# Side-chain replacements in a nanobody against a LAGLIDADG homing endonuclease

The target is a bacterial homing endonuclease LAGLIDADG domain-containing protein.

Target sequence: MNGYNTPALKRDLANYFSGYVDGEGCFSVSFSKRPKLLVGWEVKPSFCVGQNYDRREVLDLMMSYFGCGHIRRDWGDRTLKYEVRKLDDLLKKVIPHFIEFPLKSAKQKDFLRFAEICQKISKLEHRKKETLRKIMRDAYTMNGSGKRKRPLETLISSLEKKI

Starting nanobody, numbered sequentially along the chain: EVQLVESGGGLVQPGGSLTLSCAASGSTVRVDNAAWYRQAPGKKRELVAGIFNESFFLYADSVKGRFTISRDNAKNSVYLQMNSLRAEDTAVYYCAVISQGPGPTQHWGQGTLVTVSS

In silico complex, binder last:
């Protein structure tokens, strides 16, 4: 094959994606009400990168680079979104990248919190009220999102009532 | 300028133990977010263990249960306790610290060689 896949070229691409995610990416942990679960909540981590409809090329490269995820349309803000939500993909493909090629911005702190929560989910800590409470508090410390539909107190109160 | 100094490498028999140390000296960079990587000849550098935030730990599957990462913030140092060493653990071990502020995203030490051989 040609020299485009040399180790140095792959490192350059890896750093480019970390820089791109510093600007356009989001690590989020959301919570959905699930009355059938003992704890009453589903924990949903997501890595997402948005782009205008006419600039999908970087999202295609990123999806190929990580080897996982999907590109979808977001009708709410009229963008394309590259998104990874499967826990195994986050743990094995996304998180290792940003450990080795860290973000430069304050988003790095959000990423580390995100990664920690993904690890706690893999250990089933989200299925026990005591450890889920900590996951909720940790997720609510993540800066840069006014996307929370509910105050943290609402979530915590819900757990206390289901004792 | 940031300098990370690794120590504690050497020759050890299979089943033996070593403790690697990494001290950040001459710098304002803190070891709050740090990791050990290793690179065997002809192989890619791989994460061995990482310690992040107050209590977030990562370990490669190949070292779980045998290696323990720790840090001493007062000494600005990171440690890797390696037990039950195997021949496949032979590598140069590197300490890395995620930097804050301007400049490089990470700082790397020069490496310390661990050889596990009969």
């Amino acid at each position: 094959m040609n020299g485009y896949n040399t180790p140095a070229l792959k490192r350059d691409l890896a750093n480019y994606f970390s820089g791109y995610v510093d600007g356009e990416g989001c690590f989020s942990v959301s919570f959905s009400k699930r009355p059938k679960l003992l704890v009453g909540w589903e924990v949903k981590p997501s890595f997402c990168v948005g782009q205008n409809y006419d600039r999908r090329e970087v999202l295609d490269l990123m999806m190929s680079y990580f080897g996982c995820g999907h590109i979808r349309r977001d009708w709410g803000d009229r963008t394309l979104k590259y998104e990874v939500r499967k826990l195994d993909d986050l743990l094995k493909k996304v998180i290792p990248h940003f450990i080795e090629f860290p973000l430069k911005s304050a988003k790095q702190k959000d990423f580390l919190r995100f990664a920690e929560i993904c690890q706690k989910i893999s250990k089933l800590e989200h299925r026990k009220k005591e450890t889920l409470r900590k996951i909720m508090r940790d997720a609510y410390t993540m800066n840069g999102s006014g996307k929370r539909k509910r105050p943290l107190e609402t979530l915590i109160s819900s757990l206390e009532k289901k004792i | 300028e940031v300098q990370l100094v690794e120590s504690g490498g050497g020759l050890v028999q299979p089943g033996g133990s070593l403790t690697l140390s990494c001290a950040a000296s001459g710098s304002t960079v803190r070891v709050d977010n740090a990791a050990w990587y290793r690179q065997a000849p002809g192989k890619k550098r791989e994460l061995v263990a990482g310690i992040f935030n107050e209590s977030f730990f990562l370990y490669a599957d190949s070292v779980k249960g045998r290696f323990t990462i720790s840090r001493d913030n007062a000494k600005n140092s990171v440690y890797l306790q390696m037990n039950s060493l195997r021949a496949e653990d032979t590598a140069v071990y590197y300490c890395a610290v995620i930097s804050q502020g301007p400049g490089p995203t990470q700082h790397w030490g020069q490496g310390t060689l661990v050889t596990v051989s009969s």

All structures and binding outcomes here are computer predictions, not measurements.

## N53D

The binder's Asn53, in CDR2, only grazes target Leu112 and Glu116. What does aspartate do here?

Result: The variant underperforms in silico, so the starting design remains the reference, the best design so far. Asp53 has no stable contact, possibly because its negative charge is unwelcome near target Glu116.

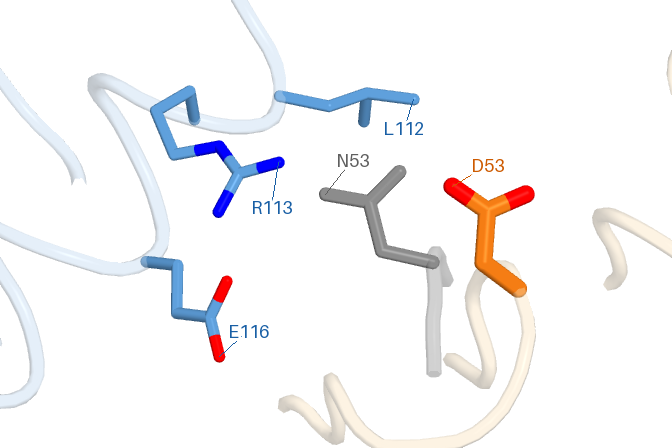
N53D beside target Leu112, Arg113 and Glu116, with the old side chain gray, the new one orange and target residues blue. Dashes in these pictures mark polar contacts in a single prediction; the discussion ignores those that don't recur across predictions.

## Q106Y

In CDR3, binder Gln106 hydrogen-bonds to the backbone of target Ile99 and rests against target Pro102. How does tyrosine compare?

Result: Tyrosine underperforms the reference in silico. It still lies against target Pro102, but the hydrogen bond disappears and the binder shifts. The ring probably cannot reach the backbone as the slimmer amide does.

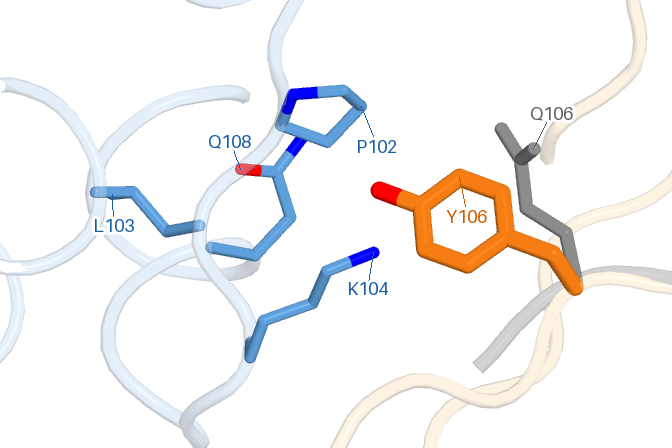
Q106Y near target Pro102, Leu103, Lys104 and Gln108, with the old binder superimposed on the new pose.

## F52M, P102Q and Q106Y

Binder Phe52 sits against target Ile99 and Leu112, while the binder's own Pro102 skims target Lys104. What happens when both change alongside Q106Y?

Result: This combination underperforms by a wide margin in silico, with no reliable binding pose. Q106Y is already unfavorable alone, and losing the Phe52 ring may add to the cost, but the effects cannot be separated.

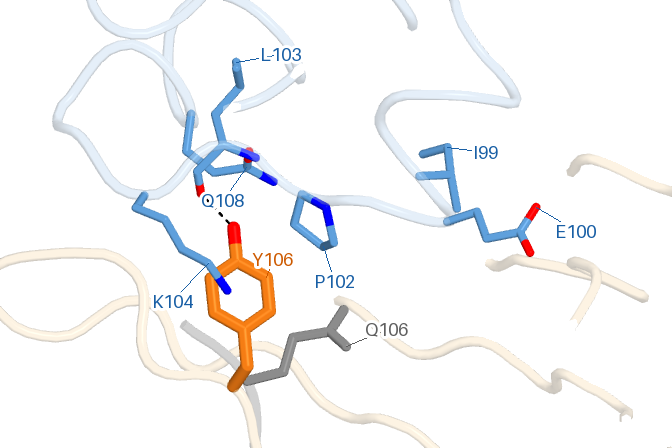
Q106Y among target Ile99, Glu100, Pro102, Leu103, Lys104 and Gln108.

## G103Q, T105Y and Q106I

The backbone of binder Gly103 hydrogen-bonds to target Lys104. Binder Thr105 and Gln106 lean on target Pro102, with Gln106 also bonding to target Ile99. What follows from replacing all three?

Result: In silico, the variant underperforms. The binder shifts, Gln103 only brushes target Lys104, and neither Tyr105 nor Ile106 holds a contact. New bonds from binder Ser55 to target Glu116 apparently do not make up for the loosened CDR3.

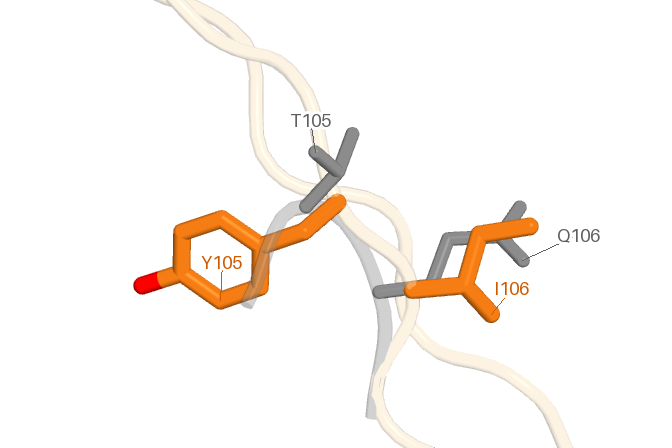
Q106I and T105Y, with the old binder overlaid on the new pose.

## F57I

Binder Phe57, in CDR2, hydrogen-bonds through its backbone to target Gln119. Does a switch to isoleucine matter?

Result: The variant roughly matches the reference in silico and is not kept. Ile57 makes the same backbone bond, which suggests that the ring is dispensable.

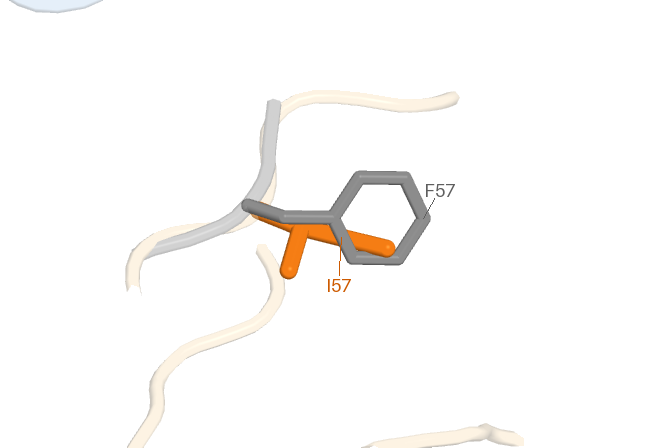
The F57I replacement in the binder.

## F57P

What if proline takes the place of binder Phe57, with its backbone bond to target Gln119?

Result: Proline underperforms severely in silico, and no dependable pose emerges. It lacks an amide hydrogen and restricts the main chain, so it plausibly disrupts that bond or the shape of CDR2.

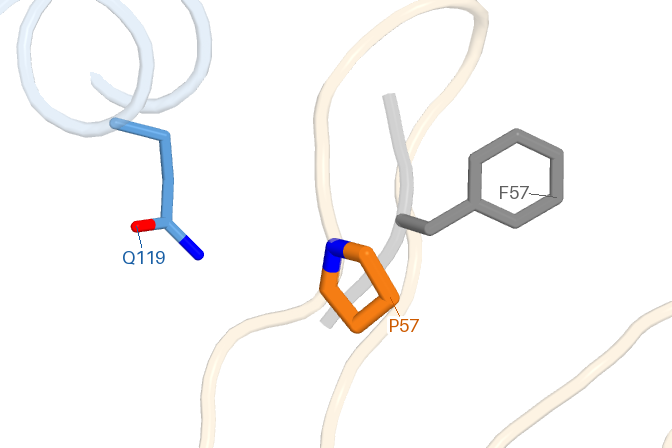
F57P next to target Gln119.

## G103Q

Binder Gly103 reaches target Lys104 through a backbone hydrogen bond. How does glutamine fare as the only replacement?

Result: It performs about level with the reference in silico, and glycine stays. The bond is lost, but binder Asn33 now meets target Leu112, and binder Tyr37 and Asn53 bond to the target's Ile99 backbone and Glu116, respectively. These gains may offset the loss.

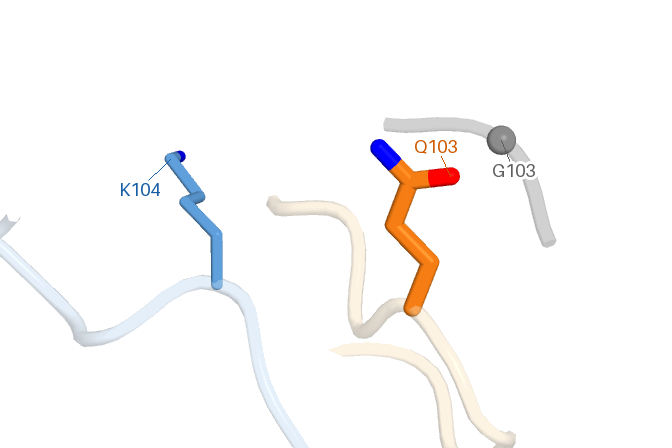
G103Q near target Lys104, with the old binder superimposed on the new pose.

## F52Y, N53G and G103T

Binder Phe52 contacts target Ile99 and Leu112, Asn53 grazes target Leu112 and Glu116, and Gly103 bonds to target Lys104. What does changing them together do?

Result: The variant greatly underperforms in silico and cannot be placed on the target with confidence. No contacts are available to show which replacement is responsible.

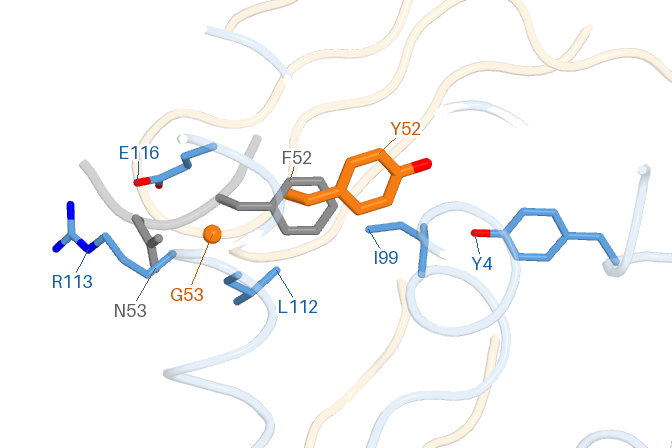
F52Y and N53G with target Tyr4, Ile99, Leu112, Arg113 and Glu116.

## F52Y

Tyrosine adds a hydroxyl to binder Phe52, whose ring lies against target Ile99 and Leu112. What is its effect alone?

Result: This variant outperforms in silico and becomes the reference. Tyr52 retains both contacts, while binder Asn53 and the Ser55 backbone gain hydrogen bonds to target Glu116. CDR2 may be better seated, although binder Glu54 now approaches the like charge of Glu116. The preceding setback therefore probably involves N53G, G103T or the combination.

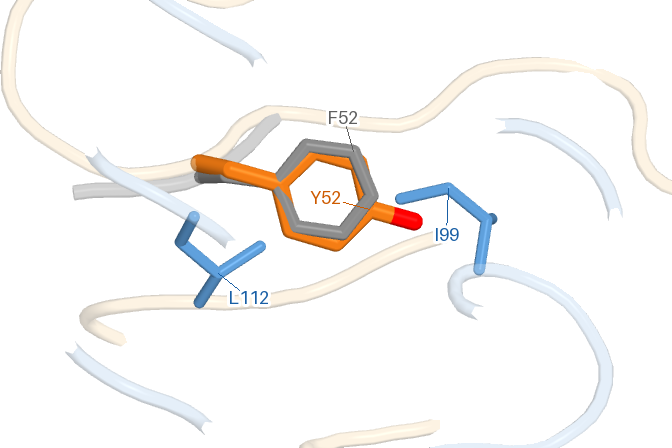
F52Y beside target Ile99 and Leu112.

## P104I

Binder Pro104, in CDR3, makes only glancing contact with target Lys104. How does isoleucine do there?

Result: It underperforms the new reference in silico. Ile104 presses against target Lys104 and Gln108, but the binder loses other contacts, including the Gly103 bond to target Lys104 and the packing of Thr105 against target Pro102. Proline may hold the loop in a useful shape.

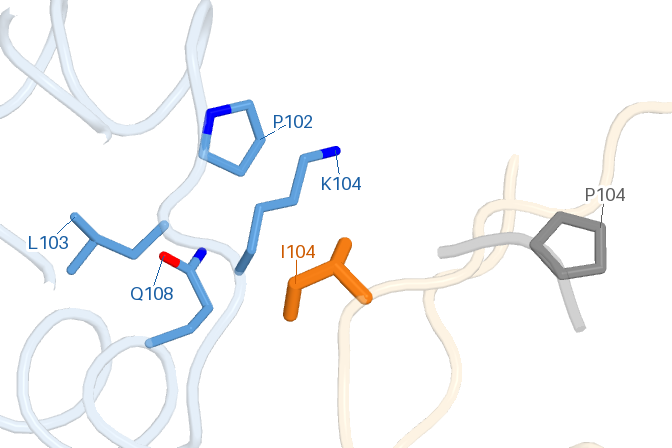
P104I near target Pro102, Leu103, Lys104 and Gln108, with the old binder overlaid on the new pose.

## E54D, F56Y and L58A

Binder Glu54 forms a salt bridge with target Arg113, close to target Glu116. Binder Phe56 covers target Ala115, Glu116 and Gln119, and Leu58 meets target Ile99. How does this triple replacement fare?

Result: It underperforms heavily in silico, leaving no trustworthy pose. A shorter acid, an added hydroxyl or reduced hydrophobic bulk could each contribute, and none is isolated here.

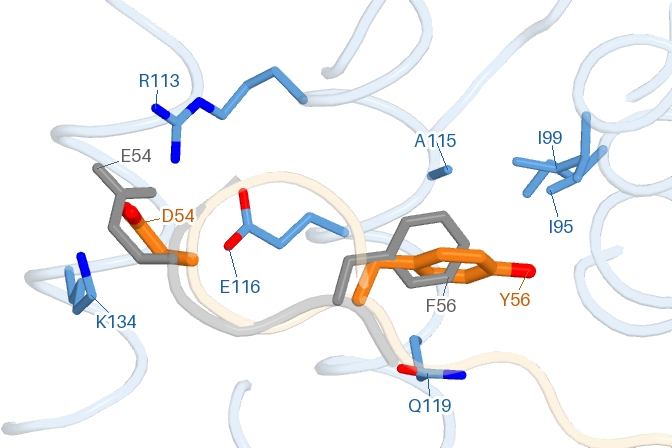
F56Y and E54D with target residues including Arg113, Ala115, Glu116 and Gln119.

## I98L

In the current reference, binder Ile98 of CDR3 scarcely reaches target Gln108. What changes with its isomer, leucine?

Result: Leucine outperforms in silico and joins F52Y in the reference. It nestles against target Pro102 and Leu112, probably because branching farther from the backbone brings its bulk closer to these nonpolar residues.

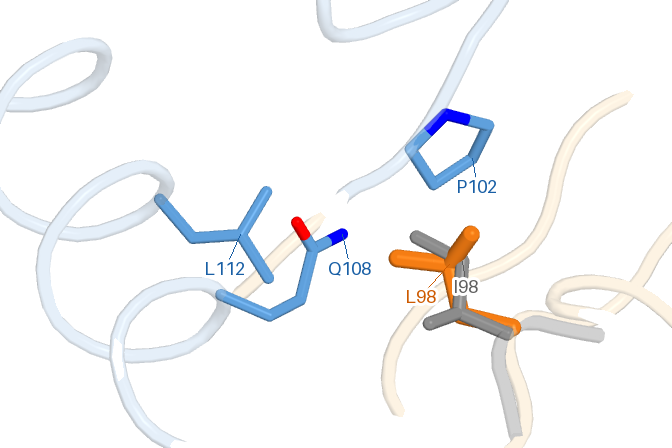
I98L among target Pro102, Gln108 and Leu112.

## L58M

Binder Leu58 rests on target Ile99. What does the longer, more flexible methionine do?

Result: There is little difference in silico, so leucine remains. Met58 touches target Pro96 as well as Ile99, but losses elsewhere, including the salt bridge from binder Glu54 to target Arg113, may cancel the gain.

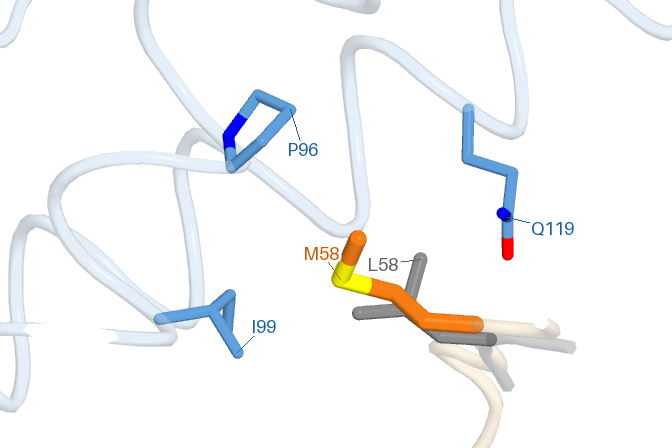
L58M near target Pro96, Ile99 and Gln119.

## L98N

Binder Leu98 contacts target Pro102 and Leu112. How does asparagine, similar in size but polar, compare?

Result: Asparagine underperforms in silico. It merely skims target Pro102 and Gln108, and CDR2 loses polar links to target Leu112, Arg113 and Glu116. An amide seems poorly suited to this nonpolar patch.

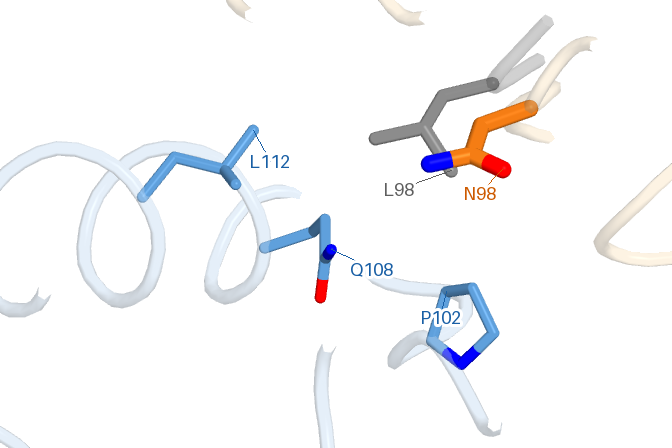
L98N with target Pro102, Gln108 and Leu112.

## S55N

Binder Ser55 hydrogen-bonds to target Glu116 through both its backbone and its side chain. What happens with asparagine?

Result: The two designs are about even in silico, and serine is retained. Asn55 hardly touches target Glu116, and contacts with target Leu112 fall away, while binder Leu47 gains one with target Ile99. These changes do not readily explain the even outcome.

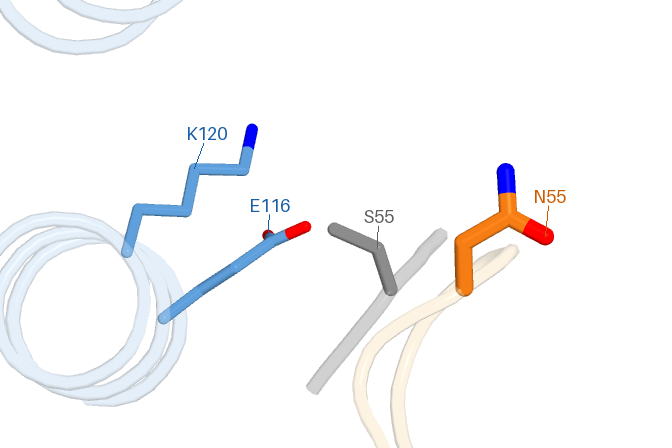
S55N beside target Glu116 and Lys120.

## F56L, L58I and Q106R

Binder Phe56 lies over target Ala115, Glu116 and Gln119, and Leu58 meets target Ile99. In this reference, binder Gln106 only rests on target Pro102. What do these replacements do together?

Result: The variant outperforms the reference in silico, and all three are kept. Leu56 and Ile58 preserve their predecessors' contacts. Arg106 hydrogen-bonds to the backbones of target Ile99 and Glu100, and it lies along Glu100 and forms a salt bridge with it. Binder Tyr37 also bonds to that glutamate, although binder Leu98 loses its packing. The arginine network is a plausible source of the gain, but no variant isolates it.

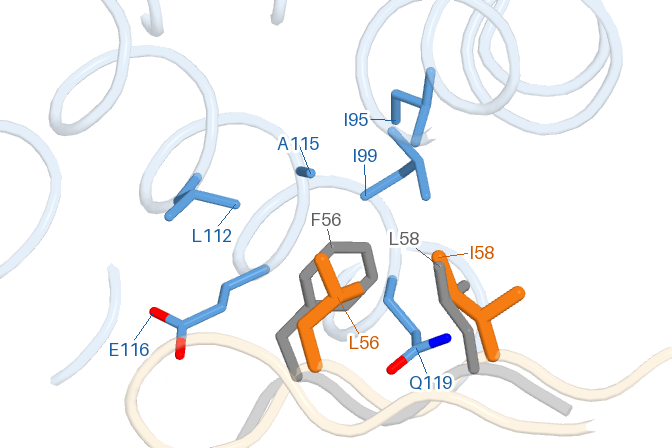
F56L and L58I with target Ile95, Ile99, Leu112, Ala115, Glu116 and Gln119.

## The resulting design

The best design carries F52Y, F56L, L58I, I98L and Q106R. It far outperforms the starting nanobody in silico, and its interface is predicted with confidence.

Final sequence: EVQLVESGGGLVQPGGSLTLSCAASGSTVRVDNAAWYRQAPGKKRELVAGIYNESLFIYADSVKGRFTISRDNAKNSVYLQMNSLRAEDTAVYYCAVLSQGPGPTRHWGQGTLVTVSS

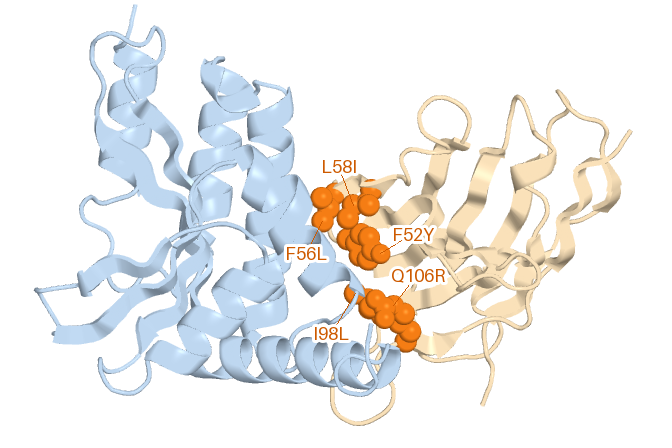
The final complex, with the target pale blue, the binder pale orange and the side chains that differ from the start as orange spheres.

## What this target wants from a binder

The predictions favor a CDR2 that sets nonpolar surfaces against the target's helices. Binder Tyr52 and a sizable aliphatic residue at 58 cover target Ile99, while leucine or phenylalanine at 56 covers target Ala115, Glu116 and Gln119. Binder Asn53 and the backbone at 55 hydrogen-bond to target Glu116, and binder Glu54 pairs with target Arg113 and Lys134. Position 57 appears to work through its backbone, accepting isoleucine but not proline.

In CDR3, the favored design has Thr105 against target Pro102 and arginine at 106 beside target Glu100, though arginine is tested only in combination. Leucine is preferred at binder position 98, even though its packing does not persist in the final model.

The predictions argue against aspartate at binder position 53, asparagine at 98, isoleucine in place of Pro104 and tyrosine at 106. They also suggest that extra contact at one position is of little use if it costs interactions elsewhere.